User: The target is a nuclease-like protein from Actinomycetes, possibly a single domain: MKTDERAWRIGADGEQAVAAQLAKLGPEWRVLHAIRVGDRGSDIDHLVIGPGGVLTVNAKHHPKASVWVGGDTFMVNGRRVPYIRNSRHEAKRAARLLTEQVGFPVTALGVIAVMGAHQGLKIKKQPEDGAVVVVQRRRISQYVRALPPRLTEREVAAIHEAARRSTTWR

The starting nanobody is: QVQLVEYGGGSVQAGGYLRLSCVASGSKVSRFLMGWYRQAPGKERELVASISTRGRTYYADSVKGRFTISRDNAKNTVYLQMNSLKPEDTAVYYCAAFLYEKNFKLYWGQGTQVTVSS

Predicted structure:
């Protein structure tokens, strides 16, 4: 169907645009793409590991749409979508699986990367508790580089080694 | 919800050994990633060794090969065997419990002093 092809292409374009932003990060940052978590088809578009911590980054591409964010409420064209709840759950699950694999505490920040939103994007208030952030796609590299240091190079390497093994995510 | 009490600190000559114990109450140690941290005067608290709920261990480079963390679930106790001690190991050692299954939470003991003299 034309609608299904368009939706699939829009999603792929969003992931590519986010990947291009992440490619601007320096070598102290490690990026893994398309991590399948569990056996039910959940995946993380991008896992980012570096001095500023561990991030789960997912693209949300909404051309010709209005996007509004107020705390834990995410609206696309006036309809609630569960992106913040899902990002929070995903980041917690990633942190738990990585902690078990590396043997030291790992936390993670959920990042929702918004692209498109041609009829307006308003972030009135970031999500509650600081576990998730909503960022415009074009600002992702700037946002990530501005994070305060939290991980040593050795910790980054250990987390990255664990994260690239498929068995970590099952 | 969990209380942690450290035992076994003290003074020892360089090259010597000590065994620290962390006895937990209020919850079972098997529910947590258990760790030993240390803080020397004028320095930040650092992770020395940890053991995950599934038994995977981690050691800081400065102690690898010399220190061993272990857990005895029946005694609800975590140990740190410290061999080949150096003056640089002088610090207050803290037991920590990290709960990572729900909301991440970190519990600390009161600390025990370890002093290694030349």
């Amino acid at each position: 169907m034309k609608t299904d092809e368009r939706a699939w292409r829009i999603g792929a374009d969003g992931e590519q645009a986010v990947a291009a932003q992440l490619a601007k990060l320096g070598p102290e940052w490690r990026v893994l793409h398309a991590i399948r978590v569990g056996d039910r088809g959940s995946d993380i578009d991008h896992l980012v590991i570096g001095p500023g911590g561990v991030l789960t980054v997912n693209a949300k591409h909404h051309p010709k749409a209005s996007v509004w964010v107020g705390g834990d409420t995410f609206m696309v064209n006036g309809r609630r979508v569960p992106y913040i709840r899902n990002s929070r759950h995903e980041a917690k699950r990633a942190a738990r699986l990585l902690t078990e694999q590396v043997g030291f505490p790992v936390t993670a920040l959920g990042v929702i990367a918004v692209m498109g939103a041609h009829q307006g994007l308003k972030i009135k208030k970031q999500p509650e508790d600081g576990a998730v952030v909503v960022v415009q796609r074009r600002r992702i590299s700037q946002y990530v580089r501005a994070l305060p240091p939290r991980l040593t190079e050795r910790e980054v390497a250990a987390i990255h080694e664990a994260a690239r093994r498929s068995t970590t995510w099952r | 919800q969990v209380q942690l009490v450290e035992y076994g600190g003290g003074s020892v000559q360089a090259g010597g050994y000590l065994r620290l114990s962390c006895v937990a109450s209020g919850s079972k140690v098997s529910r947590f990633l258990m760790g030993w941290y240390r803080q020397a005067p004028g320095k930040e608290r650092e992770l020395v060794a940890s053991i995950s709920t599934r038994g995977r261990t981690y050691y800081a480079d400065s102690v690898k090969g010399r220190f061993t963390i272990s857990r005895d679930n029946a005694k609800n106790t975590v140990y740190l065997q410290m061999n080949s001690l150096k003056p640089e190991d002088t610090a207050v050692y803290y037991c920590a419990a990290f709960l990572y299954e729900k909301n991440f939470k970190l519990y600390w003991g009161q600390g025990t002093q370890v002093t290694v003299s030349s």

Where do they meet?

Expert: The site centres on the target's helical stretch from Ala91 to Val102, the loop from Gly103 to Ala108, and Arg154. Numbering is sequential along each chain, without an antibody scheme. All structures and outcomes here are predictions, untested by experiment. Each mutant is compared with the template, the best binder so far.

User: What do Tyr58→Arg and Tyr100→Phe do to the binder?

Expert: Tyr58 touches target Phe104 and hydrogen-bonds to Arg154; Tyr100 lies against target Arg96, Thr99 and Glu100, hydrogen-bonding to the last. The mutant ranks far worse and has no reliable pose. Lost hydrogen bonds or repulsion from target Arg154 could be responsible.

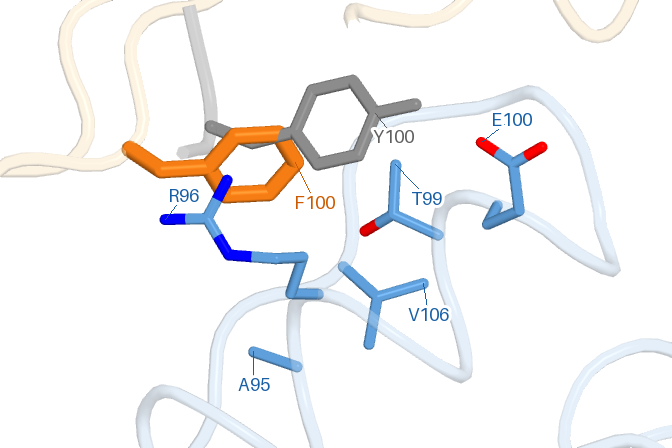
Tyr100→Phe near target Arg96, Thr99 and Glu100, with the old side chain gray, the new one orange and target residues blue. These views use one predicted model apiece and draw its polar contacts as dashes; the text goes by what most predictions agree on, which may be fewer bonds.

User: And Val29→Ser, Tyr100→Asp and Phe104→Gly?

Expert: Val29 has no lasting contact, Tyr100 rests on the helix, and binder Phe104 meets target Ala95 and Thr107. These mutations are expected to hurt badly. The pose is uncertain, and their effects cannot be separated here.

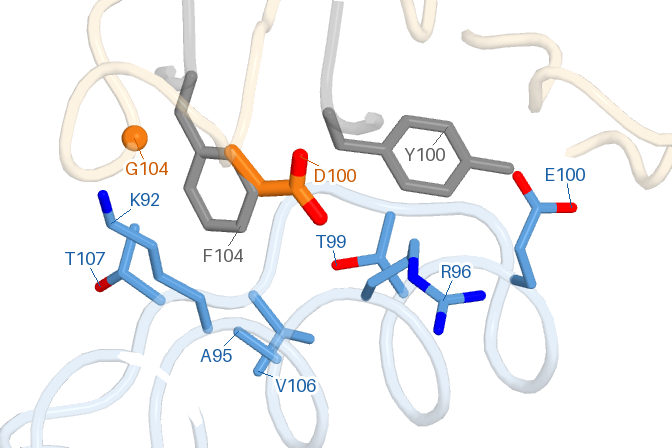
Tyr100→Asp and Phe104→Gly near target Ala95, Arg96, Glu100 and Thr107.

User: What about Tyr100→Asp alone?

Expert: This removes the same ring from the helix, and the modelled interaction gets much weaker. No dependable pose emerges; aspartate probably covers less surface and may repel target Glu100.

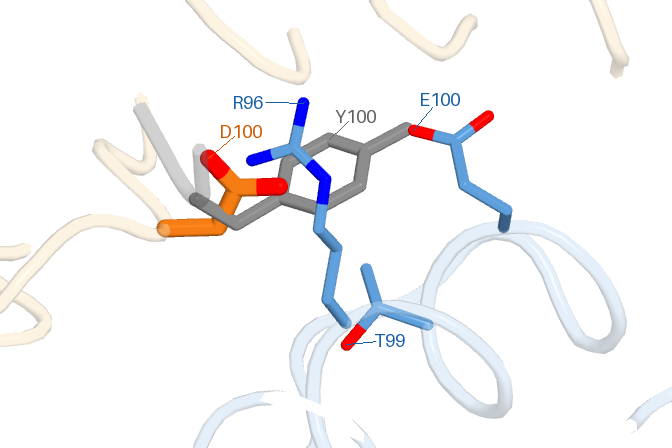
Tyr100→Asp beside target Arg96, Thr99 and Glu100.

User: Ser50→Gly?

Expert: Ser50, in CDR2, hydrogen-bonds to the backbone of target Gly103. Glycine is predicted to be very harmful. The binder's placement becomes doubtful, suggesting that the hydroxyl anchors it.

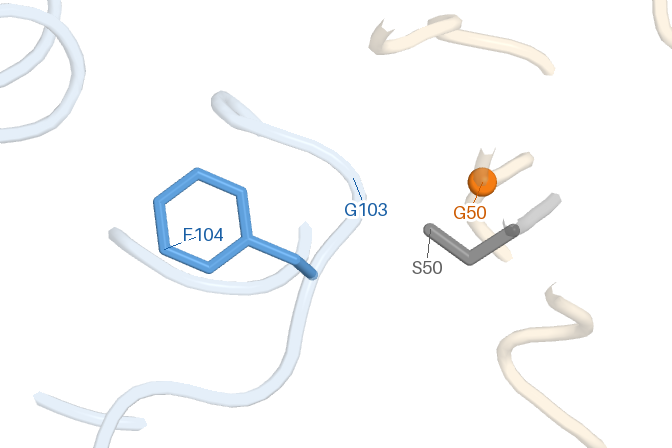
Ser50→Gly beside target Gly103 and Phe104.

User: How does Tyr100→Arg fare?

Expert: It replaces the ring lying across target Arg96, Thr99 and Glu100, and ranks far worse, without a clear pose. Since either charge hurts, the aromatic ring may be what suits this spot.

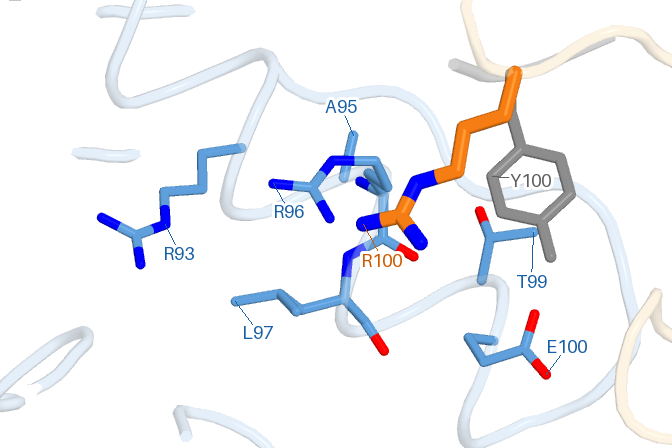
Tyr100→Arg overlaid on the template's pose, near target Arg96, Thr99 and Glu100.

User: Arg31→Ile with Phe32→Ile?

Expert: Neither CDR1 residue touches the target consistently. The modelled interaction gets much stronger, and this becomes the template. Ile31 makes no stable contact, but Ile32 nestles against target Arg96 and Thr99. Binder Leu33 gains the contact with target Thr99 that Tyr100 loses, and binder Ser52 hydrogen-bonds to target Glu100's backbone. Ile32 may seat the helix better, though neither mutation is isolated.

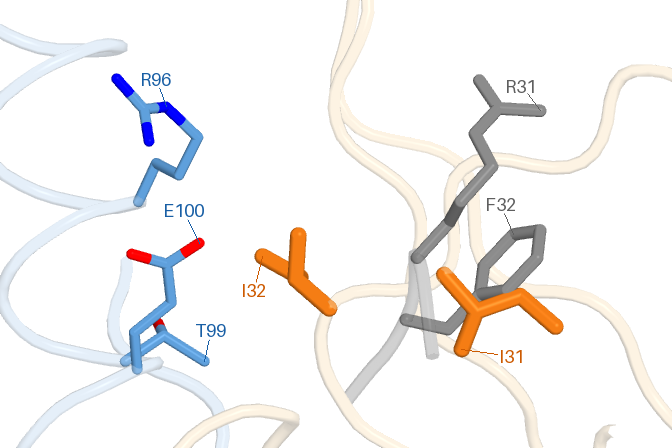
Phe32→Ile and Arg31→Ile, binders superimposed, with target Arg96, Thr99 and Glu100.

User: What about Arg54→Lys?

Expert: Arg54 forms a salt bridge with target Glu100 and hydrogen bonds with target Gln101 and Thr168. Lysine is predicted to be harmless but no better, so the template stays. It keeps only packing against Glu100, implying those polar links are dispensable.

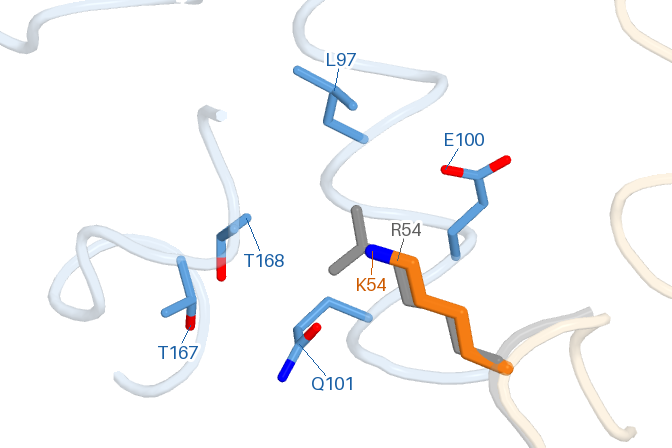
Arg54→Lys near target Glu100, Gln101 and Thr168.

User: Leu33→Val and Tyr58→Gln?

Expert: Leu33 spans target Thr99, Gly103, Phe104 and Pro105, and Tyr58 touches that same phenylalanine. The pair is expected to hurt greatly. No trustworthy pose remains, perhaps because the loop loses hydrophobic cover.

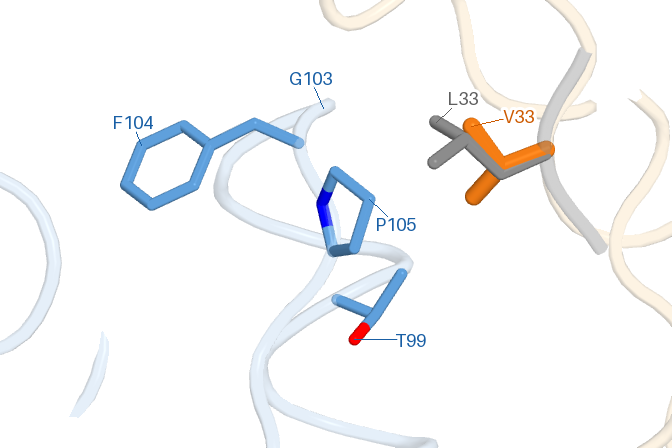
Leu33→Val overlaid on the template's pose, with target Thr99, Gly103, Phe104 and Pro105.

User: Thr53→Ser, Phe98→Thr and Glu101→Asp?

Expert: Thr53 grazes target Glu100, Phe98 leans on target Pro105, and Glu101 has no regular partner. The mutant ranks better, and all three are carried forward. Ser53 still grazes Glu100, Thr98 makes no lasting contact, and Asp101's backbone hydrogen-bonds to target Lys92. Binder Asn103 and Arg54 lose their bonds to target Lys92 and Thr168, respectively. CDR3 may sit more comfortably, but no single mutation can be credited.

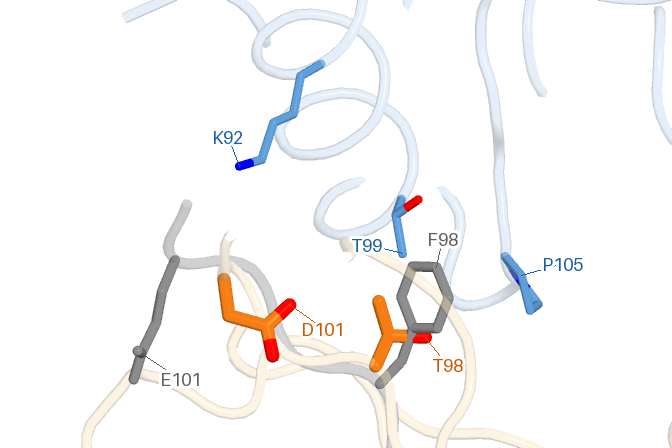
Phe98→Thr and Glu101→Asp near target Lys92, Thr99 and Pro105.

User: Ile32→Thr plus Asp101→Ala?

Expert: Ile32 covers target Arg96, Thr99 and Glu100, while Asp101 makes that backbone bond. The modelled interaction gets far weaker. Ala101 keeps the bond, but Thr32 reaches only Thr99. Reduced packing, lost negative charge or both could explain it.

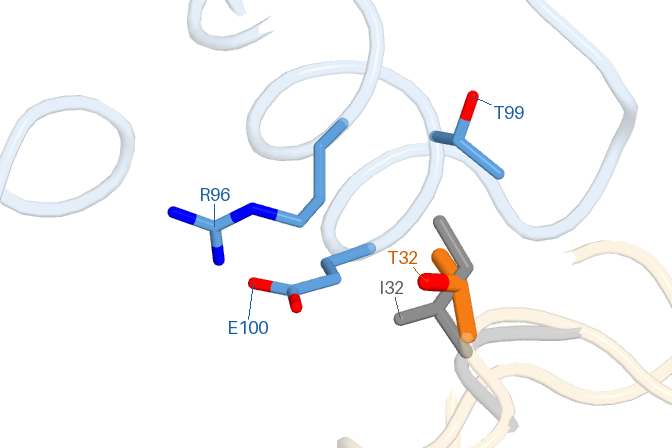
Ile32→Thr beside target Arg96, Thr99 and Glu100.

User: How about Ser52→Phe and Phe104→Tyr?

Expert: Ser52 bonds to target Glu100's backbone; binder Phe104 lies along target Lys92, Ala95 and Arg96. The combination is predicted to be very harmful, leaving the pose unresolved. A ring may not fit where serine sits.

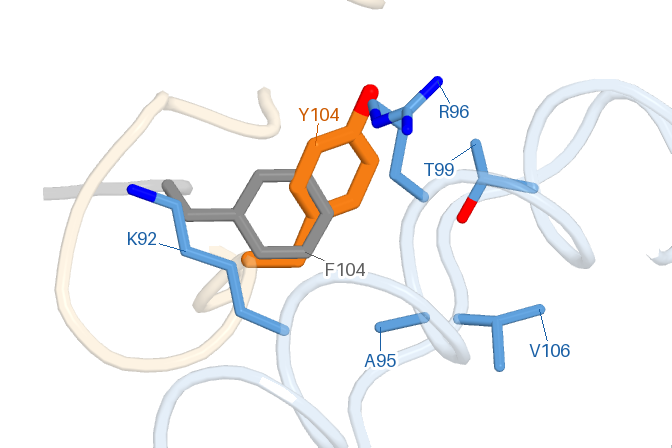
Binder Phe104→Tyr near target Lys92, Ala95 and Arg96.

User: Asp101→Asn?

Expert: Asp101 bonds to target Lys92 through its backbone. Asparagine ranks worse and only brushes the lysine. As the two side chains are similar in shape, negative charge probably helps here.

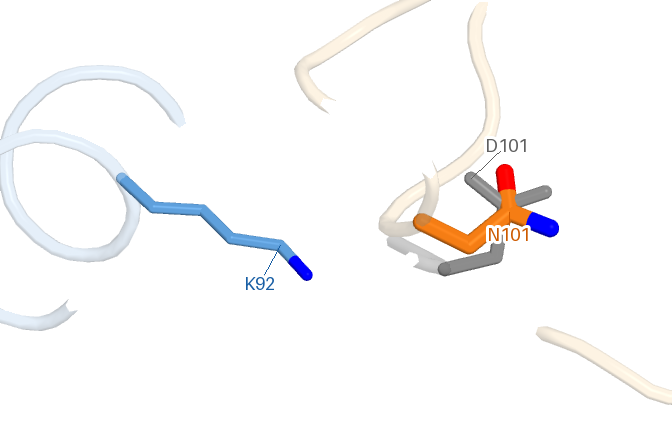
Asp101→Asn beside target Lys92.

User: And Phe104→Gly alone?

Expert: That binder ring contacts target Lys92, Ala95 and Arg96. Removing it is expected to help, giving a new template. Gly104 skims target Ala95 and Pro105 through Thr107. Binder Thr98 now meets target Pro105, and binder Tyr100 hydrogen-bonds to target Arg96. Target Lys92 gains packing from binder Asn103 but loses Tyr100's contact and Asp101's bond. Glycine may let CDR3 resettle; the earlier mutant containing it also had Tyr100→Asp, which hurts by itself.

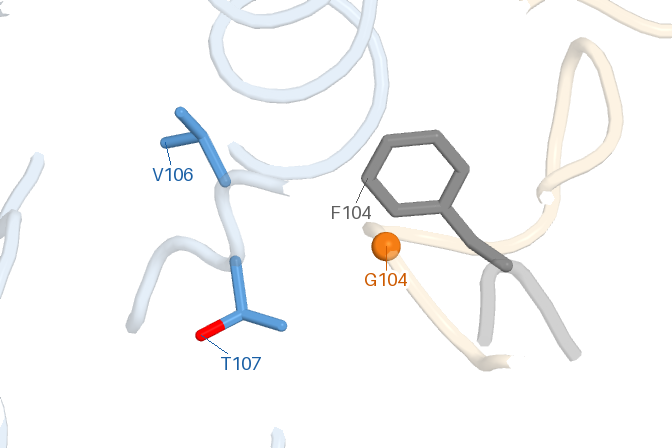
Binder Phe104→Gly, binders superimposed, near target Val106 and Thr107.

User: Leu33→Ile, Tyr100→Ser and Asn103→Gly?

Expert: Leu33 covers the target loop, Tyr100 holds target Arg96, and Asn103 touches target Lys92 and bonds to Ala108's backbone. This mutant ranks far worse. Its pose is unreliable, plausibly because several supports change at once.

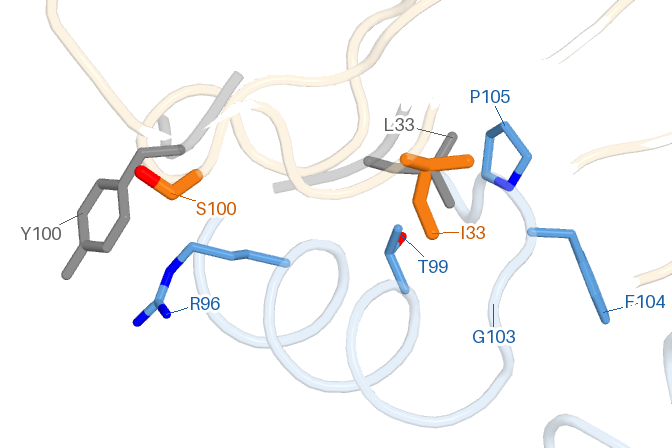
Leu33→Ile and Tyr100→Ser near target Arg96, Thr99, Phe104 and Pro105.

User: Ser50→Gln with Tyr100→Trp?

Expert: The original residues hydrogen-bond to target Gly103 and Arg96, respectively. The modelled interaction gets much weaker, with no convincing pose. Either larger side chain might crowd the interface.

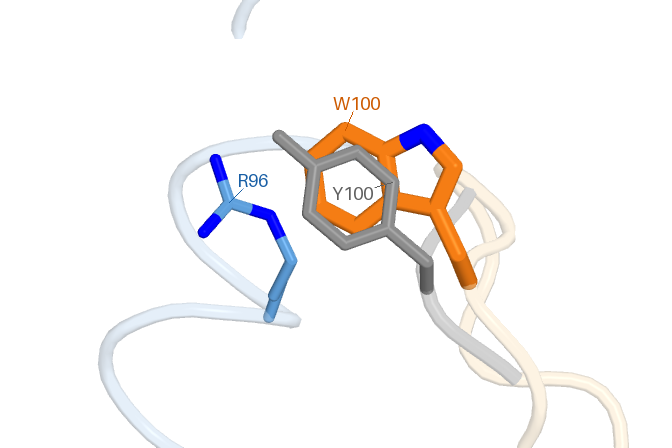
Tyr100→Trp overlaid on the template's pose, beside target Arg96.

User: Tyr59→Ala and Asp101→Ile?

Expert: Tyr59's backbone bonds to target Arg154, and Asp101 lightly touches target Lys92. Together the mutations are predicted to be very harmful. Ala59 keeps the bond, while Ile101 has no steady partner. Binder Tyr58 and Thr98 lose packing against target Arg154 and Pro105, and Tyr100 loses its bond to target Arg96. The replaced side chains may help position their neighbours.

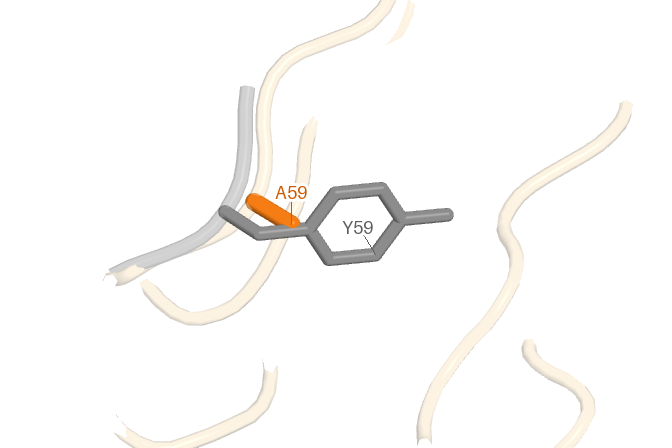
Tyr59→Ala, with no target residue near enough to draw.

User: Ile51→Arg, Arg54→Ser and Arg56→Asp?

Expert: Ile51 grazes target Gly103, and the arginines rest on target Glu100 and Gln101. The mutant ranks far worse and cannot be placed reliably. Arg51 might disturb the binder's fold, or Asp56 might repel target Glu100.

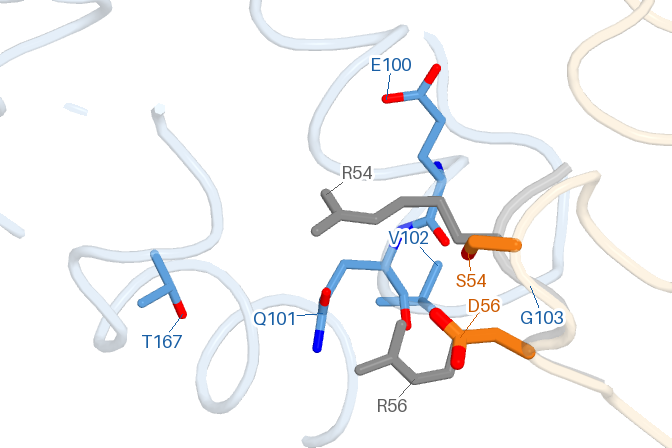
Arg54→Ser and Arg56→Asp overlaid on the template's pose, near target Glu100 and Gln101.

User: Leu33→Ile, Arg56→Gln and Gly104→Thr?

Expert: Leu33 covers target Thr99 and the loop, Arg56 meets target Gln101, and Gly104 skims the surface. These are expected to hurt substantially. Ile33 and Gln56 keep the same partners, and Thr104 brushes only target Thr107. The contacts that binder Thr98, Tyr100 and Asn103 gained with glycine disappear, hinting that threonine unsettles CDR3, though the other mutations may contribute.

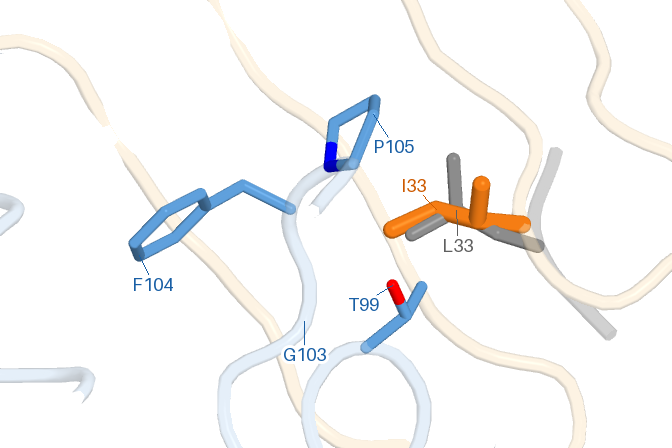
Leu33→Ile beside target Thr99, Gly103, Phe104 and Pro105.

User: Which design ranks best overall?

Expert: The one carrying Arg31→Ile, Phe32→Ile, Thr53→Ser, Phe98→Thr, Glu101→Asp and Phe104→Gly. It ranks far better than the start, and its interface is predicted with confidence.

Its sequence is: QVQLVEYGGGSVQAGGYLRLSCVASGSKVSIILMGWYRQAPGKERELVASISSRGRTYYADSVKGRFTISRDNAKNTVYLQMNSLKPEDTAVYYCAATLYDKNGKLYWGQGTQVTVSS

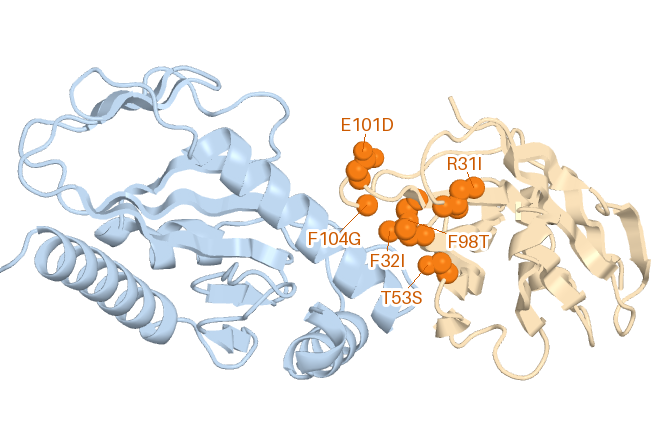
The final complex, with the target pale blue, the binder pale orange and mutated side chains as orange spheres.

User: So what does this target want from a binder?

Expert: The predictions favor hydrophobic cover where the target's helix turns into its loop: binder Ile32 on target Arg96 and Thr99, Leu33 across target Gly103 to Pro105, and Tyr58 on target Phe104 and Arg154. They favor small hydroxyl side chains at binder 50 and 52 to bond with the target backbone. Binder Tyr59's backbone and Asp61's charge also engage target Arg154.

In CDR3, they favor tyrosine at 100 against target Arg96, an acidic residue at 101 near target Lys92, and glycine at 104, with Asn103 reaching target Ala108. Binder position 54 tolerates lysine.

The clearest things to avoid in the binder are a charged residue at 100, losing the hydroxyl at 50 and neutralising 101. Bulk at 50 or 52 and smaller side chains at 32 or 33 also look unfavorable, though that evidence comes only from combined mutations.